# Minibinder variants against a NifX family protein

The target is a predicted Fe-Mo cluster-binding protein of the NifX family, from Pseudomonadota.

Target sequence: MKVGSLKIGVSSQNFRTVTGHAGKGRRFMVYETYDGSEIQELERLDLPKEMALHEWNGQGEHPLFELDYLITGGCGEGFVRKMGSRGVMVRATAETDPVTAVKALLSNTLPPAAPHEHDHEHHDGHDHH

Starting binder, an 82-residue minibinder: MKEVFRQIAELAERGKFVQMFAALKRLVRKNPALANQRVVVGGEDLTVREFLVKYDGLLSTPEGRERVRETRQEMVDYLRSQ

In silico complex, binder last:
């Protein structure tokens, strides 16, 4: 593995599109790329139920902590904090194609996640800037 | 380890900051004591852990990327001193 290569995970319940609920999710595609010009799928993670981060006991190694980035259709703030504490940057997005999302992440063009109605209600109650 | 630091410094020198931060985070994961070393960058004296959280996070916006670019030489100096 070349120094500076990136491991980028994509939460994907169907192993085809970017899906949400990363904290409860068990399925992820893992890509390797240096700069987005060539993207290789390294593996697919299908974690045991107790290894979804929502359920995980917090002890030892976790496959998601080997990633540099995680792209998801959505997740909670607690998931972002837990991943960030282990050096993994989480990006939520409305993009549904995994490879397109990886390329967009690297070019800083990844569209934001679409607001969900119940998530939107919480955030709209604090709309200030 | 010195050779890996030189390779990471080269990434910073070339402006490949995403790759540089990823490589440094992997090095720290394999060598946890590095997280507590000190780096002076952007007028701040930070632990490596604080540096990674703050500066890798800056890459998510155009303004933050410009900030990282402005401090590139300080990052290179730190990495090459290791």
């Amino acid at each position: 593995m070349k120094v500076g290569s990136l491991k980028i995970g994509v939460s994907s319940q169907n192993f085809r599109t970017v899906t949400g609920h990363a904290g409860k999710g068990r399925r992820f595609m893992v890509y390797e790329t240096y700069d987005g010009s060539e993207i290789q799928e390294l593996e697919r993670l299908d974690l045991p139920k107790e290894m979804a981060l929502h359920e995980w006991n917090g002890q030892g190694e976790h496959p998601l902590f080997e990633l540099d980035y995680l792209i998801t259709g959505g997740c909670g703030e607690g998931f972002v904090r837990k991943m960030g504490s282990r050096g993994v940057m989480v990006r939520a997005t409305a993009e549904t194609d995994p490879v397109t999302a990886v390329k967009a992440l690297l070019s800083n063009t990844l569209p934001p996640a679409a607001p969900h109605e119940h998530d939107h209600e919480h955030h709209d109650g604090h709309d200030h800037h | 380890m010195k050779e890996v630091f030189r390779q990471i410094a080269e990434l910073a020198e070339r402006g490949k900051f995403v790759q540089m931060f990823a490589a440094l985070k992997r090095l720290v994961r394999k060598n946890p004591a590095l997280a507590n070393q000190r780096v002076v960058v952007g007028g701040e004296d930070l632990t490596v852990r604080e540096f990674l959280v703050k500066y890798d996070g800056l890459l998510s916006t155009p303004e933050g990327r410009e900030r990282v670019r402005e401090t590139r030489q300080e990052m290179v100096d730190y990495l090459r001193s290791q």

All structures and binding outcomes here are computed predictions, not laboratory measurements.

## Round 1: alanine 23 to isoleucine

Changing binder alanine 23 to isoleucine weakens the predicted interaction with the target. Ala23, on helix 2, only grazes target Val3 and Gly4, and with isoleucine the binder cannot be placed reliably. There is probably too little room beside this target loop for a branched side chain. The starting design remains the parent, the design on which the next change is made.

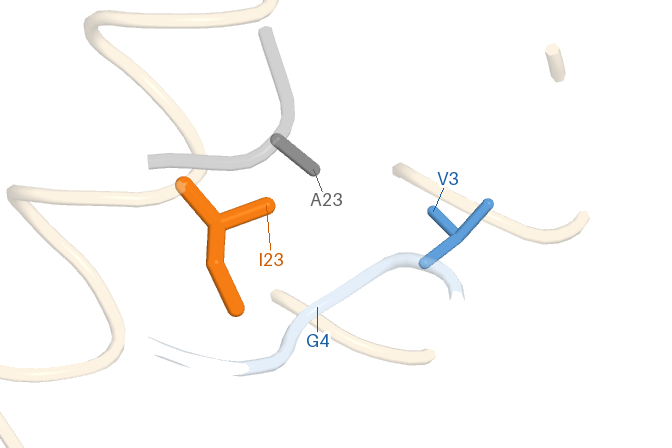
Alanine 23 to isoleucine, with the old side chain in gray, the new one in orange, and target Val3 and Gly4 in blue. These views use one predicted model apiece and draw its polar contacts as dashes; only those that persist from model to model count as bonds in the text.

## Round 2: leucine 59 to phenylalanine

In the leucine 59 to phenylalanine variant, the modelled interaction is roughly preserved. Binder Leu59, on helix 4, brushes target Asn108, while the aromatic ring finds no lasting partner. So marginal a contact apparently costs little to lose. The parent keeps leucine.

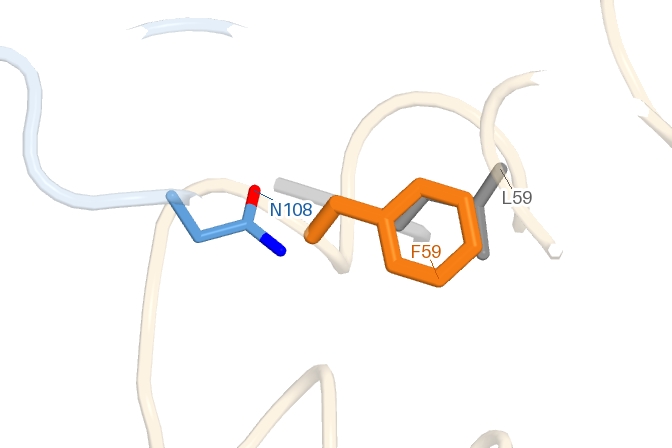
Leucine 59 to phenylalanine, with target Asn108.

## Round 3: arginine 29 to histidine, leucine 59 to valine

With arginine 29 changed to histidine and leucine 59 to valine, predicted affinity seems about the same as the parent's. Neither residue at binder position 29 holds a contact with the target. Val59 lightly touches target Asn108, as leucine does, and also Tyr69. Both changes look peripheral, and neither is carried forward.

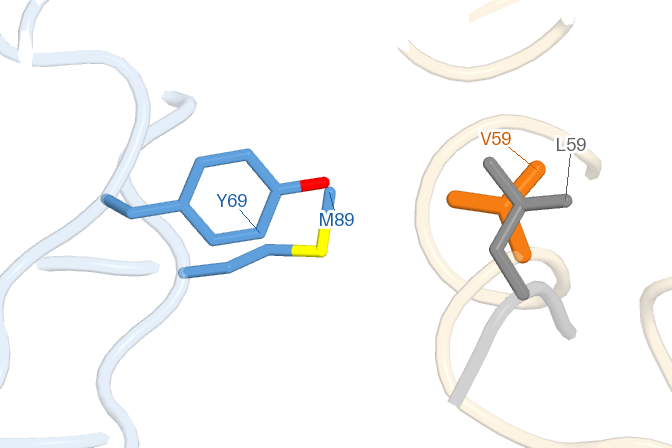
Leucine 59 to valine, with target Tyr69 and Met89.

## Round 4: arginine 29 to lysine

The thing to know about arginine 29 to lysine is that it strengthens the predicted interaction. Where arginine has no stable partner, binder Lys29 hydrogen-bonds to the backbone of target Phe65, perhaps because its compact amine fits there more easily. Elsewhere, binder Asp56 gains packing against target Tyr69, plus a backbone hydrogen bond and a salt bridge with target Arg91, so some of the benefit may be indirect. This variant becomes the parent.

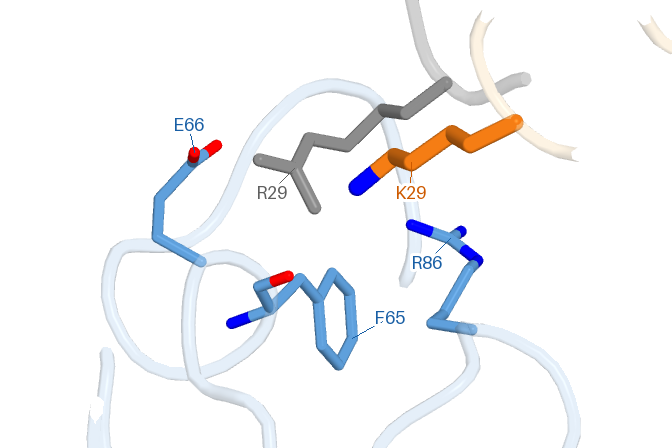
Arginine 29 to lysine, with target Phe65, Glu66 and Arg86.

## Round 5: arginine 26 to tryptophan, aspartate 56 to tyrosine

In the variant combining arginine 26 to tryptophan and aspartate 56 to tyrosine, the modelled interaction is greatly weakened. In the parent, binder Arg26 hydrogen-bonds to the target backbone at Val3 and Ser5 and pairs with target Asp68. Binder Asp56 engages target Tyr69 and Met89 and pairs with Arg91.

The variant has no dependable binding arrangement. Bulky, neutral rings cannot replace either salt bridge, which may explain the loss, but the effects of the changes cannot be separated. Both are dropped.

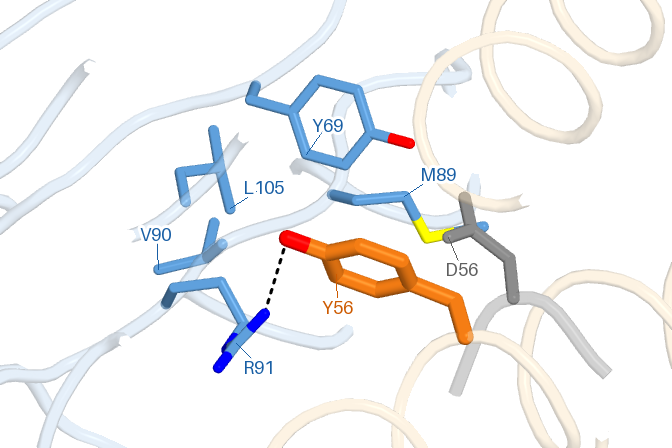
Aspartate 56 to tyrosine, with target Tyr69, Met89, Val90, Arg91 and Leu105.

## Round 6: glutamine 7 to valine, arginine 14 to leucine

With glutamine 7 changed to valine and arginine 14 to leucine, expected affinity is higher than the parent's. On binder helix 1, Val7 rests against target Val3 as glutamine does, plausibly a better match for that nonpolar neighbor. Leu14 gives up arginine's hydrogen bond to target Tyr34.

Binder Gln19 shifts its packing from target Leu6 to Tyr34, and binder Arg65 gains a hydrogen bond to target Asn108, while binder Leu11 and Ala22 lose packing contacts. Neither change can be credited alone, and both enter the parent.

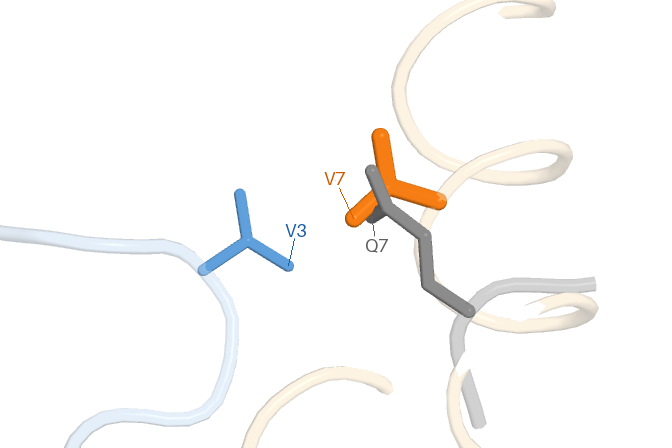
Glutamine 7 to valine, with target Val3.

## Round 7: arginine 65 to lysine

Changing arginine 65 to lysine weakens the computed interaction. Binder Arg65, on helix 5, both lies against and hydrogen-bonds to target Asn108. Lysine keeps the packing and the charge but loses the bond, suggesting that the reach and shape of arginine's guanidinium group matter. The parent is unchanged.

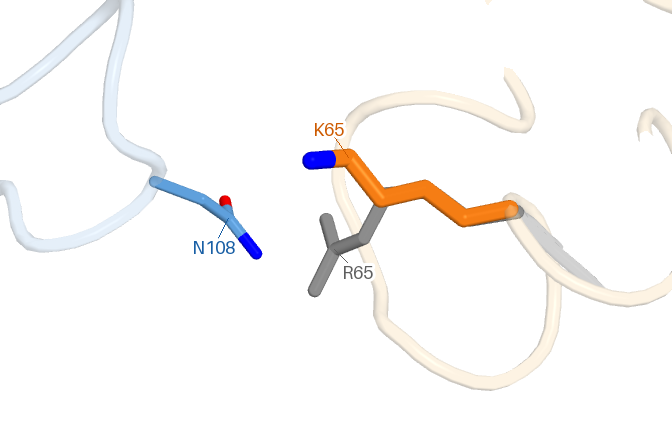
Arginine 65 to lysine, with target Asn108.

## Round 8: arginine 65 to phenylalanine

In the arginine 65 to phenylalanine variant, the predicted interaction is much weaker. The ring still meets target Asn108 but cannot supply arginine's hydrogen bond. New packing by binder Leu11, Val18 and Gln19 does not compensate. Together with the milder loss for lysine, this suggests that the site prefers a polar, positive side chain. Arg65 stays.

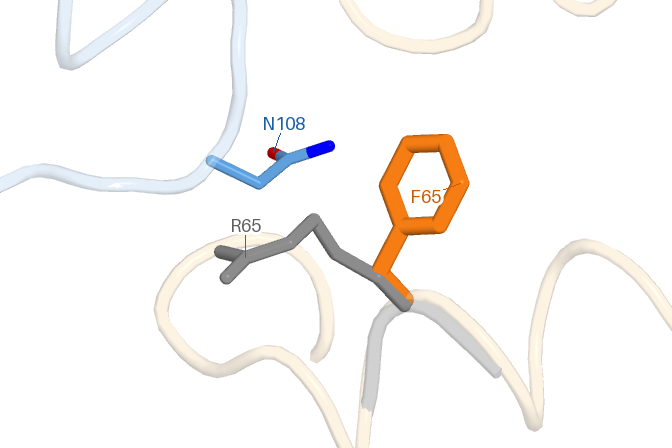
Arginine 65 to phenylalanine near target Asn108, with the old binder laid onto the new pose.

## Round 9: glutamine 37 to glutamate

The glutamine 37 to glutamate variant has a lower predicted affinity than the parent. This position lies in a binder loop and makes no persistent contact with the target in either form, so the contacts do not explain the result. The change is not kept.

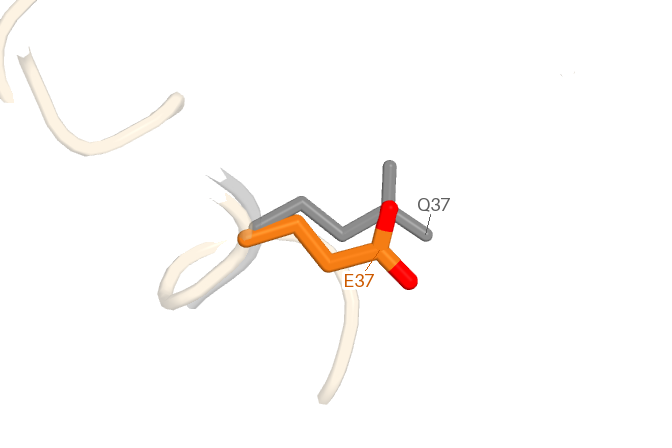
Glutamine 37 to glutamate, with no target residue close enough to be drawn.

## Round 10: glutamine 19 to glutamate

Changing glutamine 19 to glutamate sharply weakens the modelled interaction. Binder Gln19, on helix 2, nestles against target Gly4 and Tyr34 and hydrogen-bonds to the Tyr34 backbone. Glu19 only skims target Leu6, Asp35, Gly36 and Leu106. The binder shifts, gaining some contacts but losing those of its Val18, Lys25 and Arg65 with target Leu6, Gly87 and Asn108, respectively a packing contact and hydrogen bonds.

Glutamate lacks the amide's hydrogen-bond donor and brings negative charge near target Asp35, and either could contribute. The parent keeps glutamine.

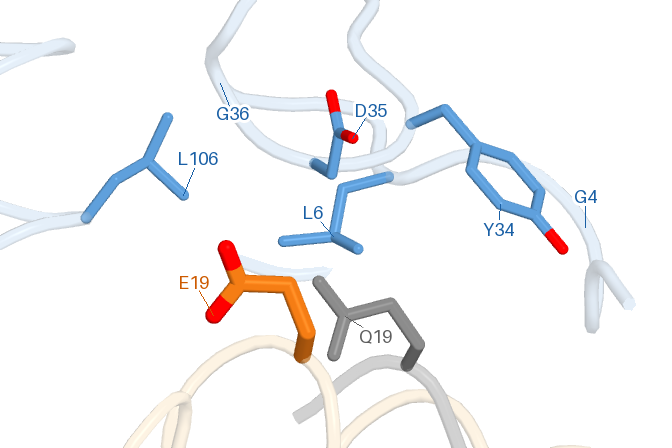
Glutamine 19 to glutamate, with target Gly4, Leu6, Tyr34, Asp35, Gly36 and Leu106.

## Round 11: valine 18 to leucine

In the valine 18 to leucine variant, the predicted interaction is strengthened. Binder Val18, on helix 2, sits against the target strand residues Leu6 and Tyr69. Leucine keeps these contacts and also reaches Leu105 and Leu106 on a target helix, probably covering the hydrophobic patch more fully.

Binder Leu11 and Lys16 gain packing with target Tyr34, and binder Gln19 with target Leu6, although binder Arg65 loses its hydrogen bond. This variant is the new parent.

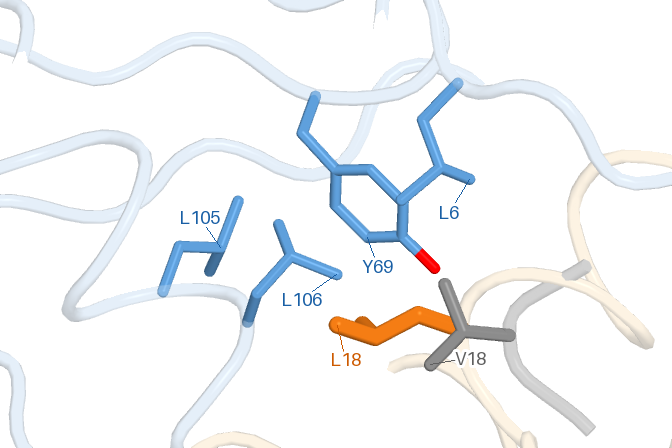
Valine 18 to leucine, with target Leu6, Tyr69, Leu105 and Leu106.

## Round 12: lysine 16 to valine, lysine 29 to tyrosine

With lysine 16 changed to valine and lysine 29 to tyrosine, expected affinity is far below the parent's. Lys16, in a binder loop, leans on target Tyr34, and binder Lys29 grazes target Phe65 and Glu66. Neither replacement maintains a contact, and binder Gln19 also loses its packing with target Tyr34. Removing positive charge near acidic target residues may contribute, but neither change is tested alone. Both lysines stay.

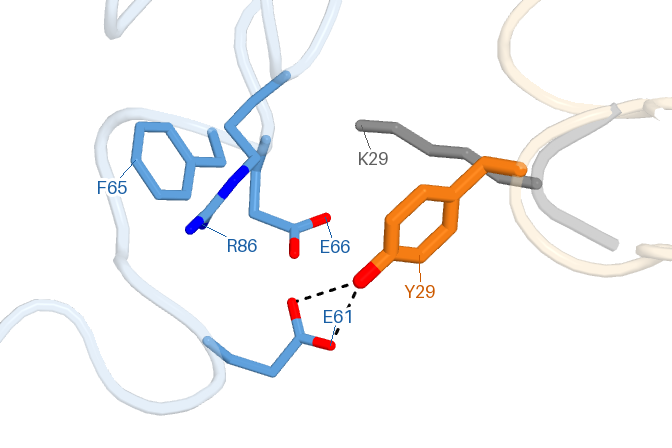
Lysine 29 to tyrosine, with target Glu61, Phe65, Glu66 and Arg86.

## Round 13: glutamine 19 to tyrosine

The thing to know about glutamine 19 to tyrosine is that it greatly weakens the predicted interaction. The ring spreads across target Gly4, Ser5, Leu6, Thr33, Asp35 and Leu106 and hydrogen-bonds to the Gly36 backbone. However, binder positions 11, 16 and 19 all lose their hold on target Tyr34. As with glutamate, the amide's specific fit seems to be what is missed, and broader contact does not replace it. The change is discarded.

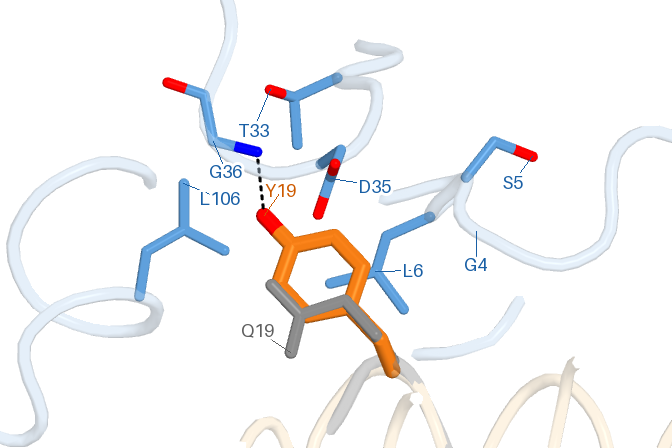
Glutamine 19 to tyrosine, with target Gly4, Ser5, Leu6, Thr33, Asp35, Gly36 and Leu106.

## Round 14: leucine 11 to valine

In the leucine 11 to valine variant, the computed interaction is severely weakened. Binder Leu11 extends from helix 1 to target Tyr34, whereas valine yields no trustworthy model of the complex. Valine is also nonpolar, but it may be too short to reach the ring, and it is less favorable in a helix. The parent keeps leucine.

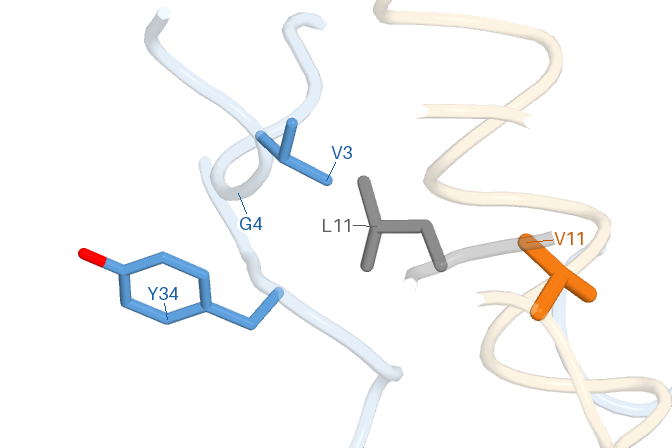
Leucine 11 to valine, with target Val3, Gly4 and Tyr34.

## Round 15: leucine 11 to arginine

Predicted affinity for the leucine 11 to arginine variant is far lower than for the parent. Replacing the leucine that meets target Tyr34 again leaves the binder's placement uncertain. Arginine is long but charged, so the results at this position suggest a need for both reach and nonpolar character. Leu11 stays.

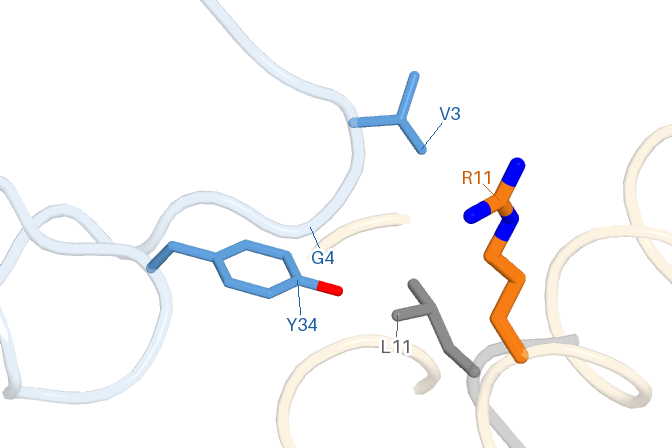
Leucine 11 to arginine near target Val3, Gly4 and Tyr34, with the variant laid onto the earlier design's pose.

## Round 16: aspartate 56 to asparagine

Changing aspartate 56 to asparagine strengthens the modelled interaction. On binder helix 4, Asn56 retains the hydrogen bond and packing with target Tyr69 but lets go of target Met89. Binder Lys25 gains a hydrogen bond to the target Leu67 backbone and a salt bridge with Asp68, and binder Val53 meets target Ser85. Binder Lys16, Leu18 and Ser60 lose packing with target Tyr34, Leu6 and Arg91, respectively.

The parent's Asp56 no longer pairs with target Arg91, so a neutral amide may keep the useful bond while removing an unpaired charge near target Asp68. The change is carried forward.

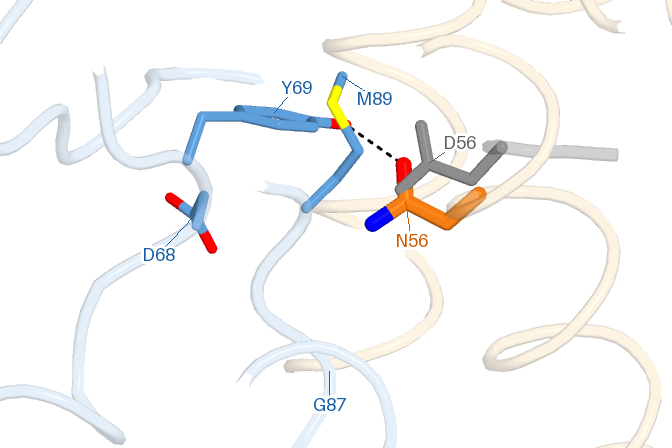
Aspartate 56 to asparagine, with target Asp68, Tyr69, Gly87 and Met89.

## Round 17: leucine 59 to glutamate

In the leucine 59 to glutamate variant, the predicted interaction is much weaker. Binder Leu59 lightly touches target Tyr69, Met89 and Arg91, and glutamate just reaches target Tyr69 and Asn108. Binder Asn56 picks up target Met89, but binder Leu18 loses its backbone hydrogen bond to target Tyr69, and binder Val53 and Ser60 lose their packing. Since phenylalanine and valine are tolerated in the starting design, the negative charge is the likely problem. The parent stands.

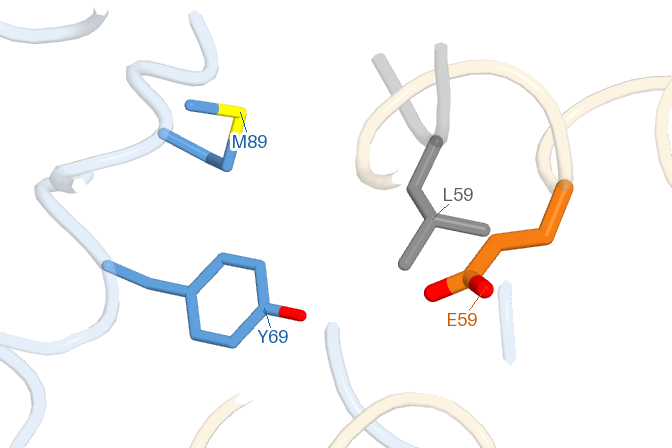
Leucine 59 to glutamate, with target Tyr69 and Met89.

## The top-ranked design

The round 16 variant ranks highest, far above the start in predicted binding, and its interface is modelled with confidence. It carries glutamine 7 to valine, arginine 14 to leucine, valine 18 to leucine, arginine 29 to lysine and aspartate 56 to asparagine.

Final sequence: MKEVFRVIAELAELGKFLQMFAALKRLVKKNPALANQRVVVGGEDLTVREFLVKYNGLLSTPEGRERVRETRQEMVDYLRSQ

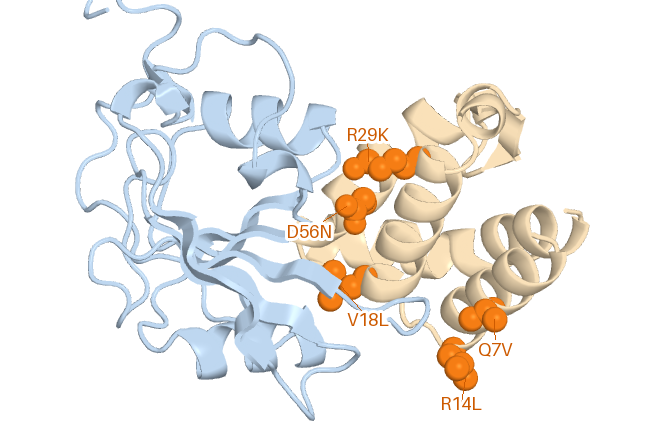
The whole final complex, with the target in pale blue, the binder in pale orange and the side chains that differ from the start as orange spheres.

## What this target wants from a binder

The predictions favor nonpolar side chains with sufficient reach: binder Leu11 against target Tyr34, and binder Leu18 against target Tyr69, Leu105 and Leu106. Binder Val7 appears to suit target Val3, though it is never tested alone.

They also favor neutral amides over the matching acids at binder positions 19 and 56, with glutamine bonding to the target Tyr34 backbone and asparagine to target Tyr69. Along helix 2, positive charges complement the target's acids: binder Lys25 and Arg26 pair with target Asp68, and binder Lys29 with target Glu66. At binder position 65, arginine is the preferred partner for target Asn108.

The predictions argue against extra bulk at binder position 23, a shorter or charged residue at 11, rings at 19 or 65, and glutamate at 19, 37 or 59. Rings at 26, 29 and 56 also fare badly, though they are tried only alongside other changes.